# A nanobody against a bacterial response regulator

The surface this binder covers is a largely hydrophobic patch, with a few charged side chains, where helices meet a loop. It belongs to a response regulator from Alphaproteobacteria, possibly a single domain of that protein, and the binder is a nanobody (VHH). Every structure and binding outcome here is a computer prediction, not a measurement.

Target sequence: MQKKILIVEDNALNLRLFNDLLAAEGYDTVTSNGEGDIAGLARTTRPDLIVMDMRLAQNDGLETTRRIKRDETTRAIPVIAITGCAMAGDEERIMATGCADYLTKPVTLQGFLSSVRRHMH

Starting binder: QVKLQQSGGGLVQPGGSLRLSCAASESISPLSLLGWYRQAPGNQRELVATIFLVGSPKYADSVKGRFTISRDNAKNTVYLQMNNLEPGDTAVYYCNLLKFGRELVPEDYWGQGTQVTVSS

Folding the sequences together gives this model.
């Protein structure tokens, strides 16, 4: 059974890159530009992992992650956070939402793929 | 910077075949993603096929089994072989290069587009 990844990113070029990399690695992918009910999308598509860019123009990535982790149907899904922020306390805030991992921008190819593989089983 | 020069295309009857070519103006990194997209009038541009240097090709469901993407690294060229063409394949086809390095900071390059028309 092919594993499914939900990718949430509001930059269209970054979204294409993440999607195409993960599809090339053999994953089934669902994309979101960060608009609308992202937690609802996680419920309906039931991904095996979520890649969440925390800096979304329309929604708060941290709060979205909290909603996913509070919902019985989605809380078990690992979330990898992607963040541009490296300030003191940011790791603690991000991990407190229940994320499995976080990656700081700029994200390396190897770092991105390694994190996905590590948390996919 | 990188220029993508497309060739091929044209008018064909249903069931026919065409081959599209896209030549890059400079050597293409192994970490680049090449692809073909298409846009029919009034529609959004949609993915047709993509290929990494070392990965398996990926295809839109609507073209699986009929279209084949390939690349010739020595010529910096990507190809789309289109077989058993249908009227629904009528569109402007665009070559795309998504260039990135060790860090995932993509640069996006598009060819000029070529018209493919399948007569009804």
């Amino acid at each position: 059974m092919q594993k499914k990844i939900l990718i949430v990113e509001d930059n269209a070029l970054n979204l294409r890159l993440f999607n195409d990399l993960l599809a090339a690695e053999g994953y089934d992918t669902v994309t979101s530009n960060g608009e609308g009910d992202i937690a609802g999308l996680a419920r309906t598509t039931r991904p095996d992992l979520i890649v969440m860019d925390m800096r979304l123009a329309q929604n708060d990535g941290l709060e979205t992650t909290r909603r996913i982790k509070r919902d019985e149907t989605t809380r078990a899904i690992p979330v990898i956070a992607i963040t541009g922020c490296a300030m003191a306390g940011d790791e603690e805030r991000i991990m407190a939402t229940g994320c499995a991992d976080y990656l700081t921008k700029p994200v390396t190819l190897q770092g991105f793929l390694s994190s996905v593989r590590r948390h996919m089983h | 910077q990188v220029k993508l020069q497309q060739s091929g295309g044209g008018l064909v009857q249903p069931g026919g075949s065409l081959r599209l070519s896209c030549a890059a103006s400079e050597s293409i990194s192994p970490l680049s993603l090449l692809g073909w997209y298409r846009q029919a009038p009034g529609n959004q541009r949609e993915l047709v096929a993509t290929i990494f240097l070392v990965g398996s090709p990926k295809y839109a469901d609507s073209v699986k089994g009929r279209f084949t993407i390939s690349r010739d690294n020595a010529k910096n060229t990507v190809y789309l072989q289109m077989n058993n063409l249908e009227p629904g394949d009528t569109a402007v086809y665009y070559c795309n290069l998504l260039k990135f390095g060790r860090e995932l900071v993509p640069e996006d390059y598009w060819g000029q587009g070529t018209q493919v028309t399948v007569s009804s």

Numbering runs sequentially along each chain rather than by an antibody scheme. On the target, the helices supply Leu13, Asn14, Arg16, Leu17, Phe18, Asp20, Leu21, Ala23, Ala24, Leu109 and Phe112, and the loop supplies Pro106, Val107 and Thr108. Substitutions are always in the binder, and each step is judged against the best design so far, initially the starting one.

## L33R

The binder's Leu33, in CDR1, rests against the target's Asp20. After L33R, does the binder hold the target more or less avidly? Apparently neither; predicted binding is about the same, so leucine stays. Arg33 forms a salt bridge with Asp20 but also approaches the target's Arg16, so attraction and repulsion may cancel. A new contact between binder Leu31 and target Leu109 does not tip the balance.

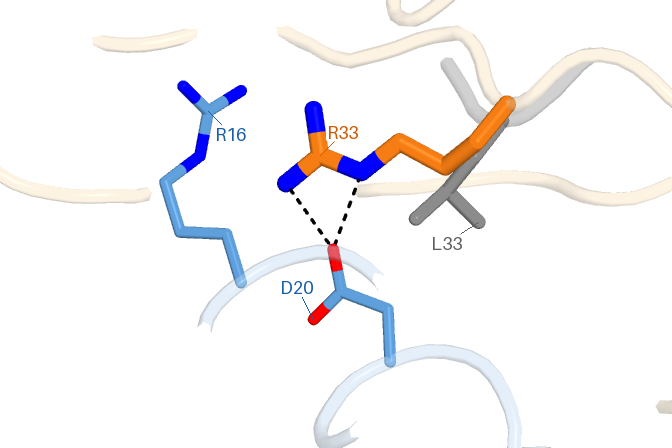
L33R beside the target's Arg16 and Asp20, with the old side chain gray, the new one orange and target residues blue. Throughout, dashed lines are the polar contacts of just the one model drawn; only those that persist from model to model count as bonds in the text.

## L104Y+D108S

In CDR3, Leu104 nestles among the target's Leu17, Phe18, Leu21, Val107, Thr108, Leu109 and Phe112, with a backbone hydrogen bond to Val107. Binder Asp108 touches target Leu13 and forms a salt bridge with Arg16. Does L104Y+D108S reduce affinity? Yes, the predicted drop is large, and no reliable complex emerges. Tyrosine may crowd the pocket, and serine gives up the charge pairing; either could be responsible.

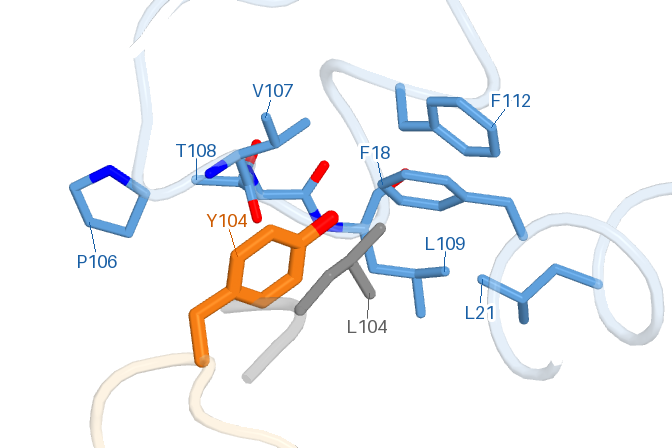
L104Y, overlaid on the earlier pose, near the target's Phe18, Leu21, Leu109 and Phe112.

## L98I+E103L

Also in CDR3, Leu98 lies against the target's Leu13, Arg16 and Leu17, and Glu103 against the target's Pro106. Does L98I+E103L weaken binding? Yes, severely, according to the prediction, which cannot place the binder with confidence. Isoleucine branches closer to the backbone than leucine and may fit the helix poorly, but the lost glutamate could matter too.

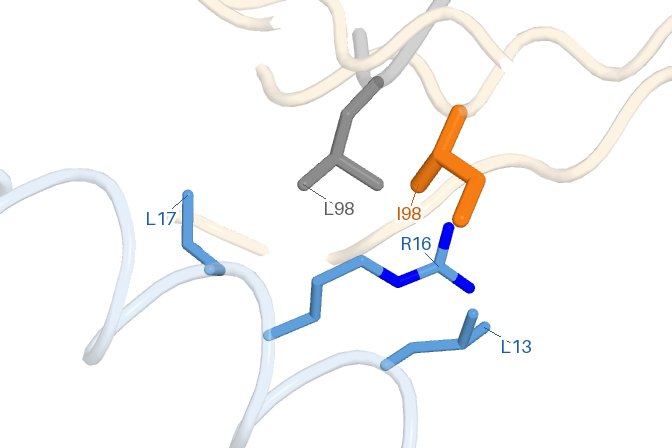
L98I beside the target's Leu13, Arg16 and Leu17.

## L98F

Now Leu98 changes alone, exchanging its aliphatic contact with target Leu13, Arg16 and Leu17 for an aromatic ring. Is L98F a gain, a loss or neutral? A large predicted loss, with no trustworthy binding arrangement. Phenylalanine is hydrophobic too, so this position probably selects for size and shape as well.

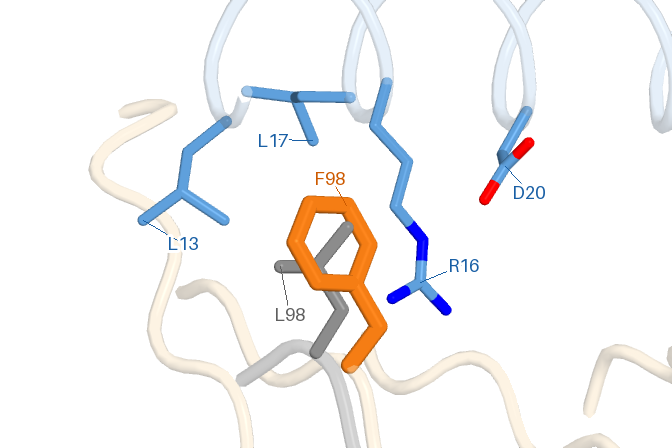
L98F with the target's Leu13, Arg16, Leu17 and Asp20.

## F52R+L98H

Phe52, in CDR2, covers the target's Asp20, Leu21 and Ala24, further along the helix that Leu98 touches. Would F52R+L98H hurt the binder's grip? Yes, it is expected to weaken it greatly, and the docking becomes uncertain. Both substitutions bring polar groups to largely nonpolar contacts, a plausible cost that we cannot divide between them.

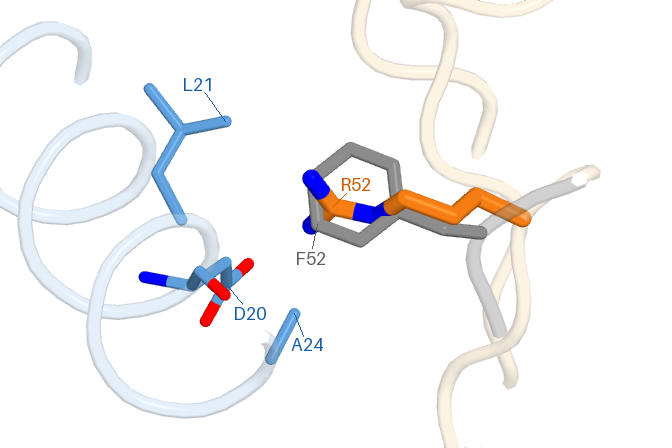
F52R, superimposed on the earlier pose, by the target's Asp20, Leu21 and Ala24.

## E103Q+L104S

Binder Glu103 leans on target Pro106, while its neighbor Leu104 fills the pocket between helices and loop. Does E103Q+L104S lose affinity? Yes, predicted affinity falls sharply, and no convincing complex forms. Glutamine keeps glutamate's shape, whereas serine would leave the pocket mostly empty. That makes L104S the likelier cause, though this pair cannot prove it.

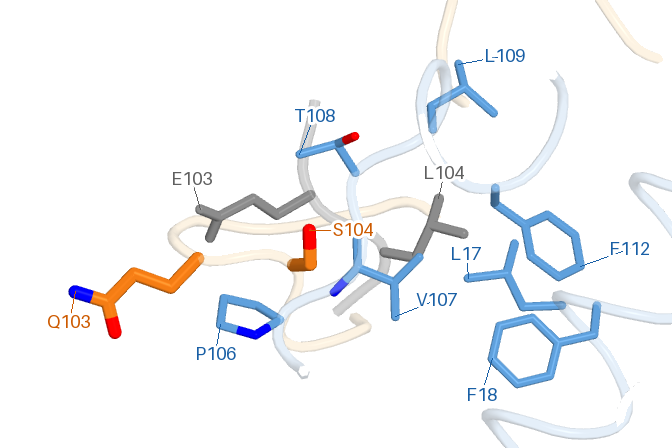
E103Q+L104S, overlaid on the earlier pose, near the target's Phe18, Pro106, Val107 and Leu109.

## V105A+P106T

In CDR3, Val105 only grazes the target's Pro106, and the binder's own Pro106 sits against target Leu13 and Leu17. Is binding more or less avid after V105A+P106T? Much less, the model suggests, and it finds no dependable pose. Proline offers both a nonpolar surface and a stiff backbone, so replacing it may loosen the loop, although the smaller alanine could contribute.

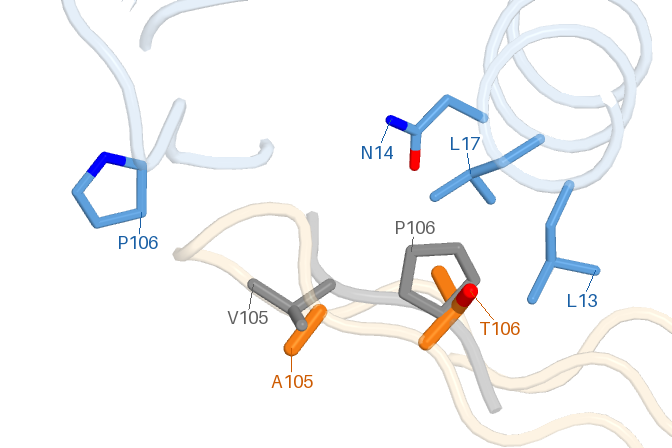
V105A+P106T, placed on the earlier pose, with the target's Leu13, Asn14, Leu17 and Pro106.

## E107S

Glu107 of CDR3 merely brushes the target's Leu13. Does E107S reduce affinity? No, predicted affinity stays about where it was, and glutamate is retained. Serine makes the same marginal contact, suggesting that neither length nor charge matters much here.

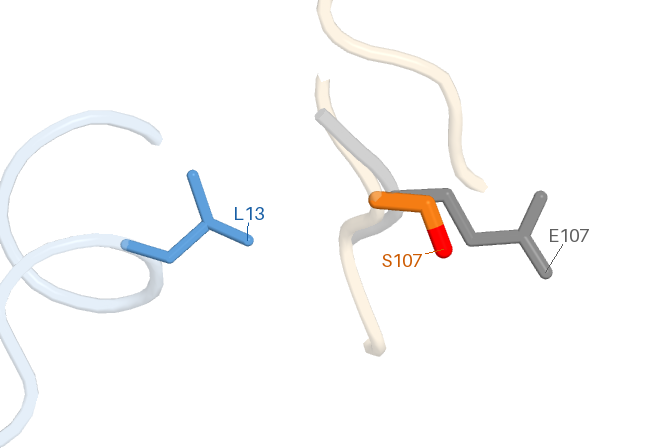
E107S next to the target's Leu13.

## L33Y+L104F

Here aromatic rings replace two binder leucines: Leu33 against target Asp20, and Leu104 in the hydrophobic pocket. Does L33Y+L104F weaken binding? Yes, drastically in the prediction, which leaves the binder's position unresolved. As with tyrosine at 104, a rigid ring may not fit the pocket, but both rings were tried alongside another substitution.

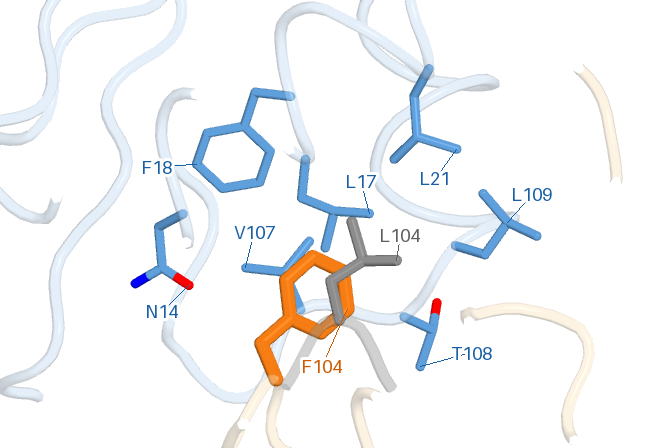
L104F among the target's Leu17, Phe18, Leu21, Val107 and Leu109.

## L33M

Methionine offers a longer, more flexible chain where binder Leu33 meets target Asp20. Is L33M a gain, a loss or neutral? Neutral, as modelled, so it is not adopted. Met33 keeps the Asp20 contact and adds none, which probably explains the tie.

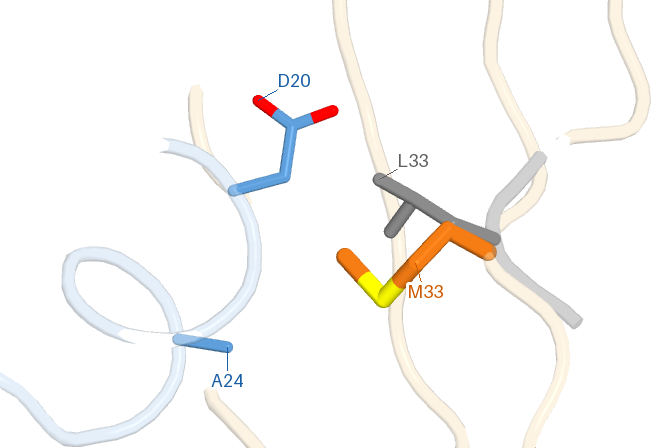
L33M near the target's Asp20 and Ala24.

## F52N+P106L

Binder Phe52 covers target Asp20, Leu21 and Ala24, and binder Pro106 meets target Leu13 and Leu17. Would F52N+P106L hurt the grip? Yes, the computed loss is large, with no settled docking. Asparagine removes a broad nonpolar face, and leucine lacks proline's backbone constraint. Either might explain the result.

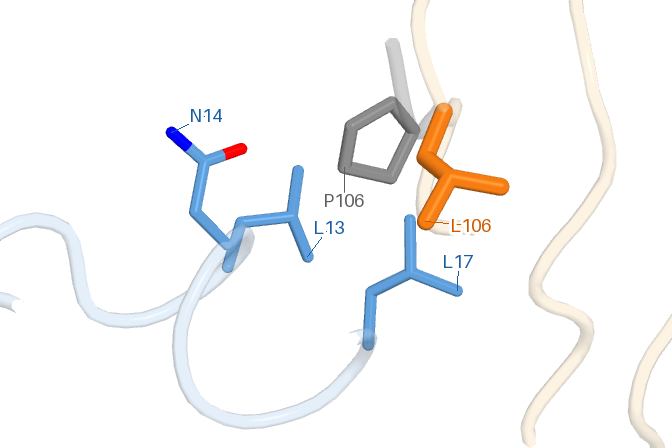
P106L, overlaid on the earlier pose, beside the target's Leu13, Asn14 and Leu17.

## L33V+L98I

Binder Leu33 touches target Asp20, and Leu98 touches target Leu13, Arg16 and Leu17. Does L33V+L98I lose affinity? Yes, a great deal is predicted to go, and the complex is again poorly defined. Position 33 has tolerated arginine and methionine, while both variants carrying Ile98 have fared badly. Suspicion therefore falls on isoleucine, though it is never tested alone.

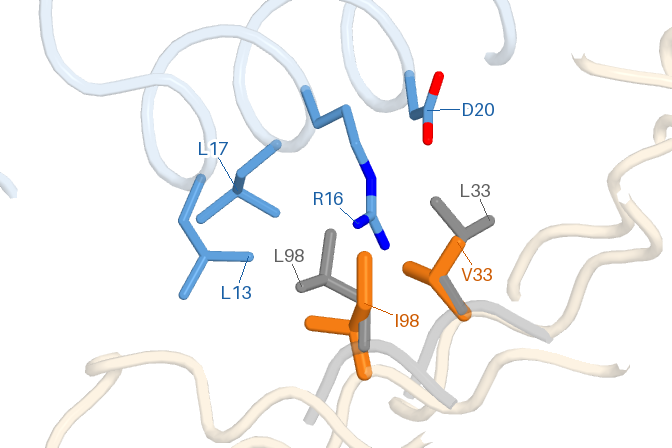
L33V+L98I, set on the earlier pose, with the target's Leu13, Arg16, Leu17 and Asp20.

## V105I

Binder Val105 just reaches the target's Pro106, and isoleucine is one carbon larger. After V105I, is binding more or less avid? Apparently neither; the prediction hardly moves, and valine stays. Ile105 makes fuller contact with that proline, but this seems too little to matter by itself.

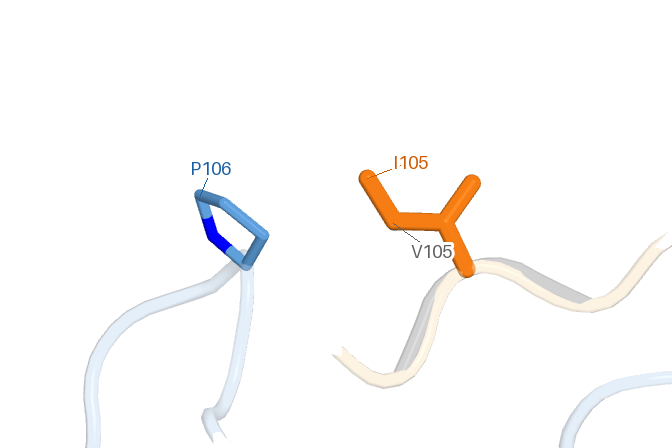
V105I beside the target's Pro106.

## L33F+V105F

Phenylalanine now replaces both Leu33, against target Asp20, and Val105, at the fringe of target Pro106. Does L33F+V105F reduce affinity? No, it raises predicted affinity, and this becomes the best design so far. Phe33 spreads across the target's Asp20, Leu21 and Ala24, while binder Phe52 gives up its contact with Leu21. Phe105 rests on target Pro106. Broader nonpolar coverage is the likely benefit, but this step cannot say which ring provides it.

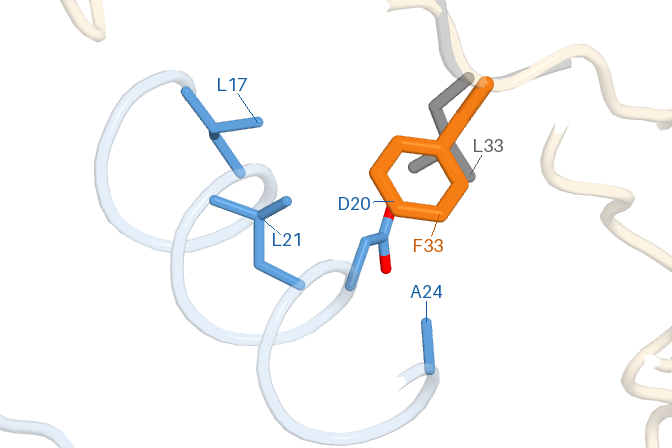
L33F against the target's Leu17, Asp20, Leu21 and Ala24.

## F33Y+L98F

In this new background, Phe33 covers target Asp20, Leu21 and Ala24, and Leu98 meets target Leu13, Arg16 and Leu17. Does F33Y+L98F weaken binding? Yes, the prediction is far weaker. Tyr33 touches Asp20 and hydrogen-bonds to its backbone, but leaves Leu21 and Ala24, while Phe98 loses Leu13. Binder Phe100 also parts from target Leu109, and binder Leu104 from target Phe18, suggesting that CDR3 sits less snugly. L98F was already damaging alone, so tyrosine's share is unclear.

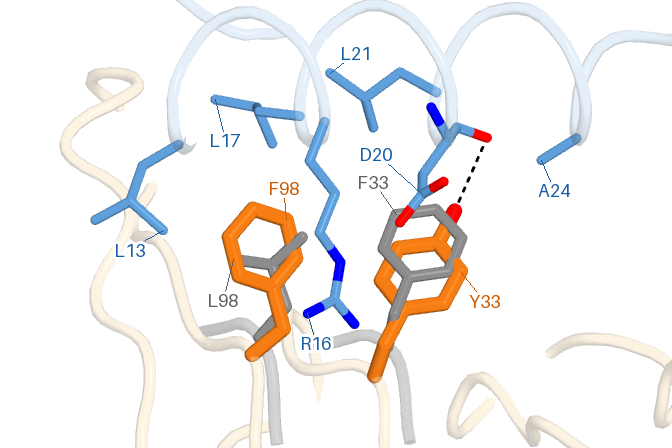
F33Y+L98F along the target's helix, including Leu13, Arg16, Asp20 and Leu21.

## L104S

Leu104 still occupies the pocket lined by target Leu17, Phe18, Leu21, Val107, Leu109 and Phe112. Is L104S alone a gain, a loss or neutral? A large predicted loss, leaving no credible pose. Serine could in principle keep the backbone hydrogen bond to target Val107, so the buried hydrophobic side chain is probably what the interface depends on.

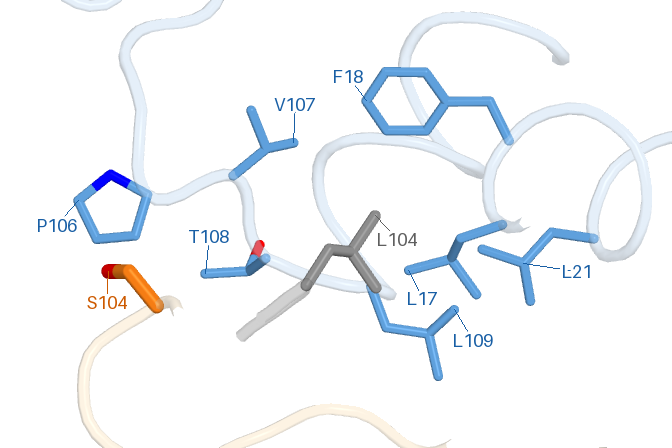
L104S, superimposed on the earlier pose, amid the target's Leu17, Phe18, Leu21 and Leu109.

## F33T+D108E

Binder Phe33 spans target Asp20, Leu21 and Ala24, while binder Asp108 touches target Leu13 and pairs with Arg16. Would F33T+D108E hurt the grip? Yes, predicted binding is weaker, though without a collapse. Glu108 preserves the old contacts, but Thr33 offers only a hydrogen bond to Asp20. Binder Phe52 picks up target Ala24, and binder Phe100 loses target Leu109. The missing ring seems the likelier cause, although the longer acid may play a part.

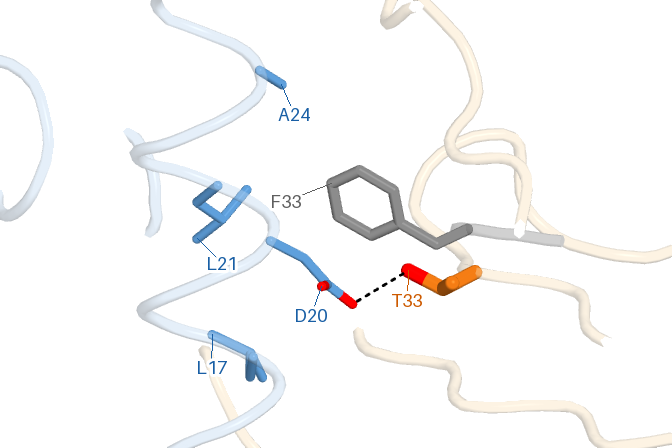
F33T near the target's Leu17, Asp20, Leu21 and Ala24.

## F105I

Binder Phe105 lies against the target's Pro106. Does F105I lose affinity? No, it gains predicted affinity, and the substitution is kept. Ile105 only skims that proline, so its contacts do not explain the improvement.

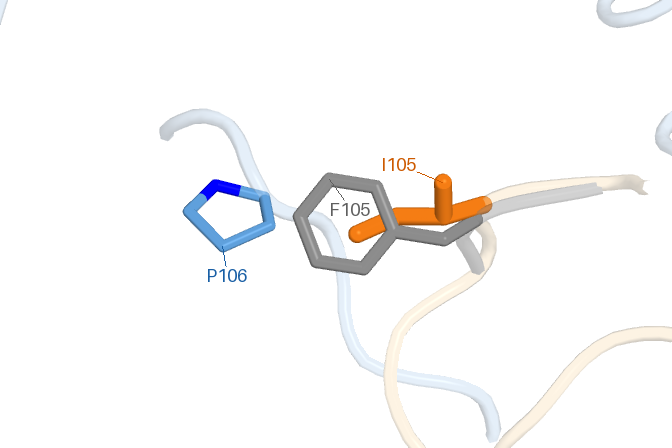
F105I next to the target's Pro106.

## What this target wants from a binder

The best design overall is L33F+V105I, predicted to bind better than the starting nanobody, with moderate confidence in its interface. Since V105I alone changed little, Phe33 appears to matter for the gain, at least alongside Ile105.

Final binder: QVKLQQSGGGLVQPGGSLRLSCAASESISPLSFLGWYRQAPGNQRELVATIFLVGSPKYADSVKGRFTISRDNAKNTVYLQMNNLEPGDTAVYYCNLLKFGRELIPEDYWGQGTQVTVSS

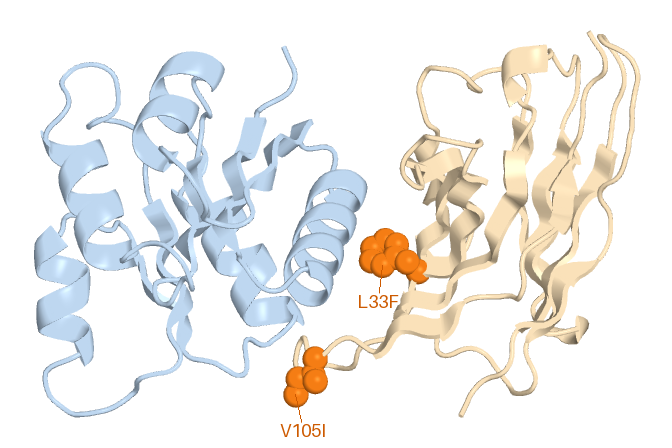
The whole final complex, with the target pale blue, the binder pale orange and the side chains that differ from the start as orange spheres.

The predictions favor a closely fitted, hydrophobic CDR3. Leucine at 104 fills the pocket between the target's helices and loop, and leucine at 98 lies across target Leu13, Arg16 and Leu17. Binder Phe100 and Pro106 extend this nonpolar contact. Backbone hydrogen bonds link binder Arg102 to target Leu109 and binder Leu104 to target Val107, while the target's Arg16 is met by the binder's Asn96 and acidic Asp108.

The room for change lies around this core. At binder position 33, the predictions favor phenylalanine, which in the final design reaches target Leu17, Asp20, Leu21 and Ala24; variants offering Asp20 a salt bridge or hydrogen bond from there bring no gain. Alongside Phe33, isoleucine is preferred to phenylalanine at 105, and position 107 tolerates serine.

The clearest things to avoid are serine at 104 and phenylalanine at 98, each predicted to be very costly alone. Rings at 104, isoleucine or histidine at 98, polar residues at 52 and replacements for the binder's Pro106 also fare badly, but they were tried only in pairs, so those warnings are less certain.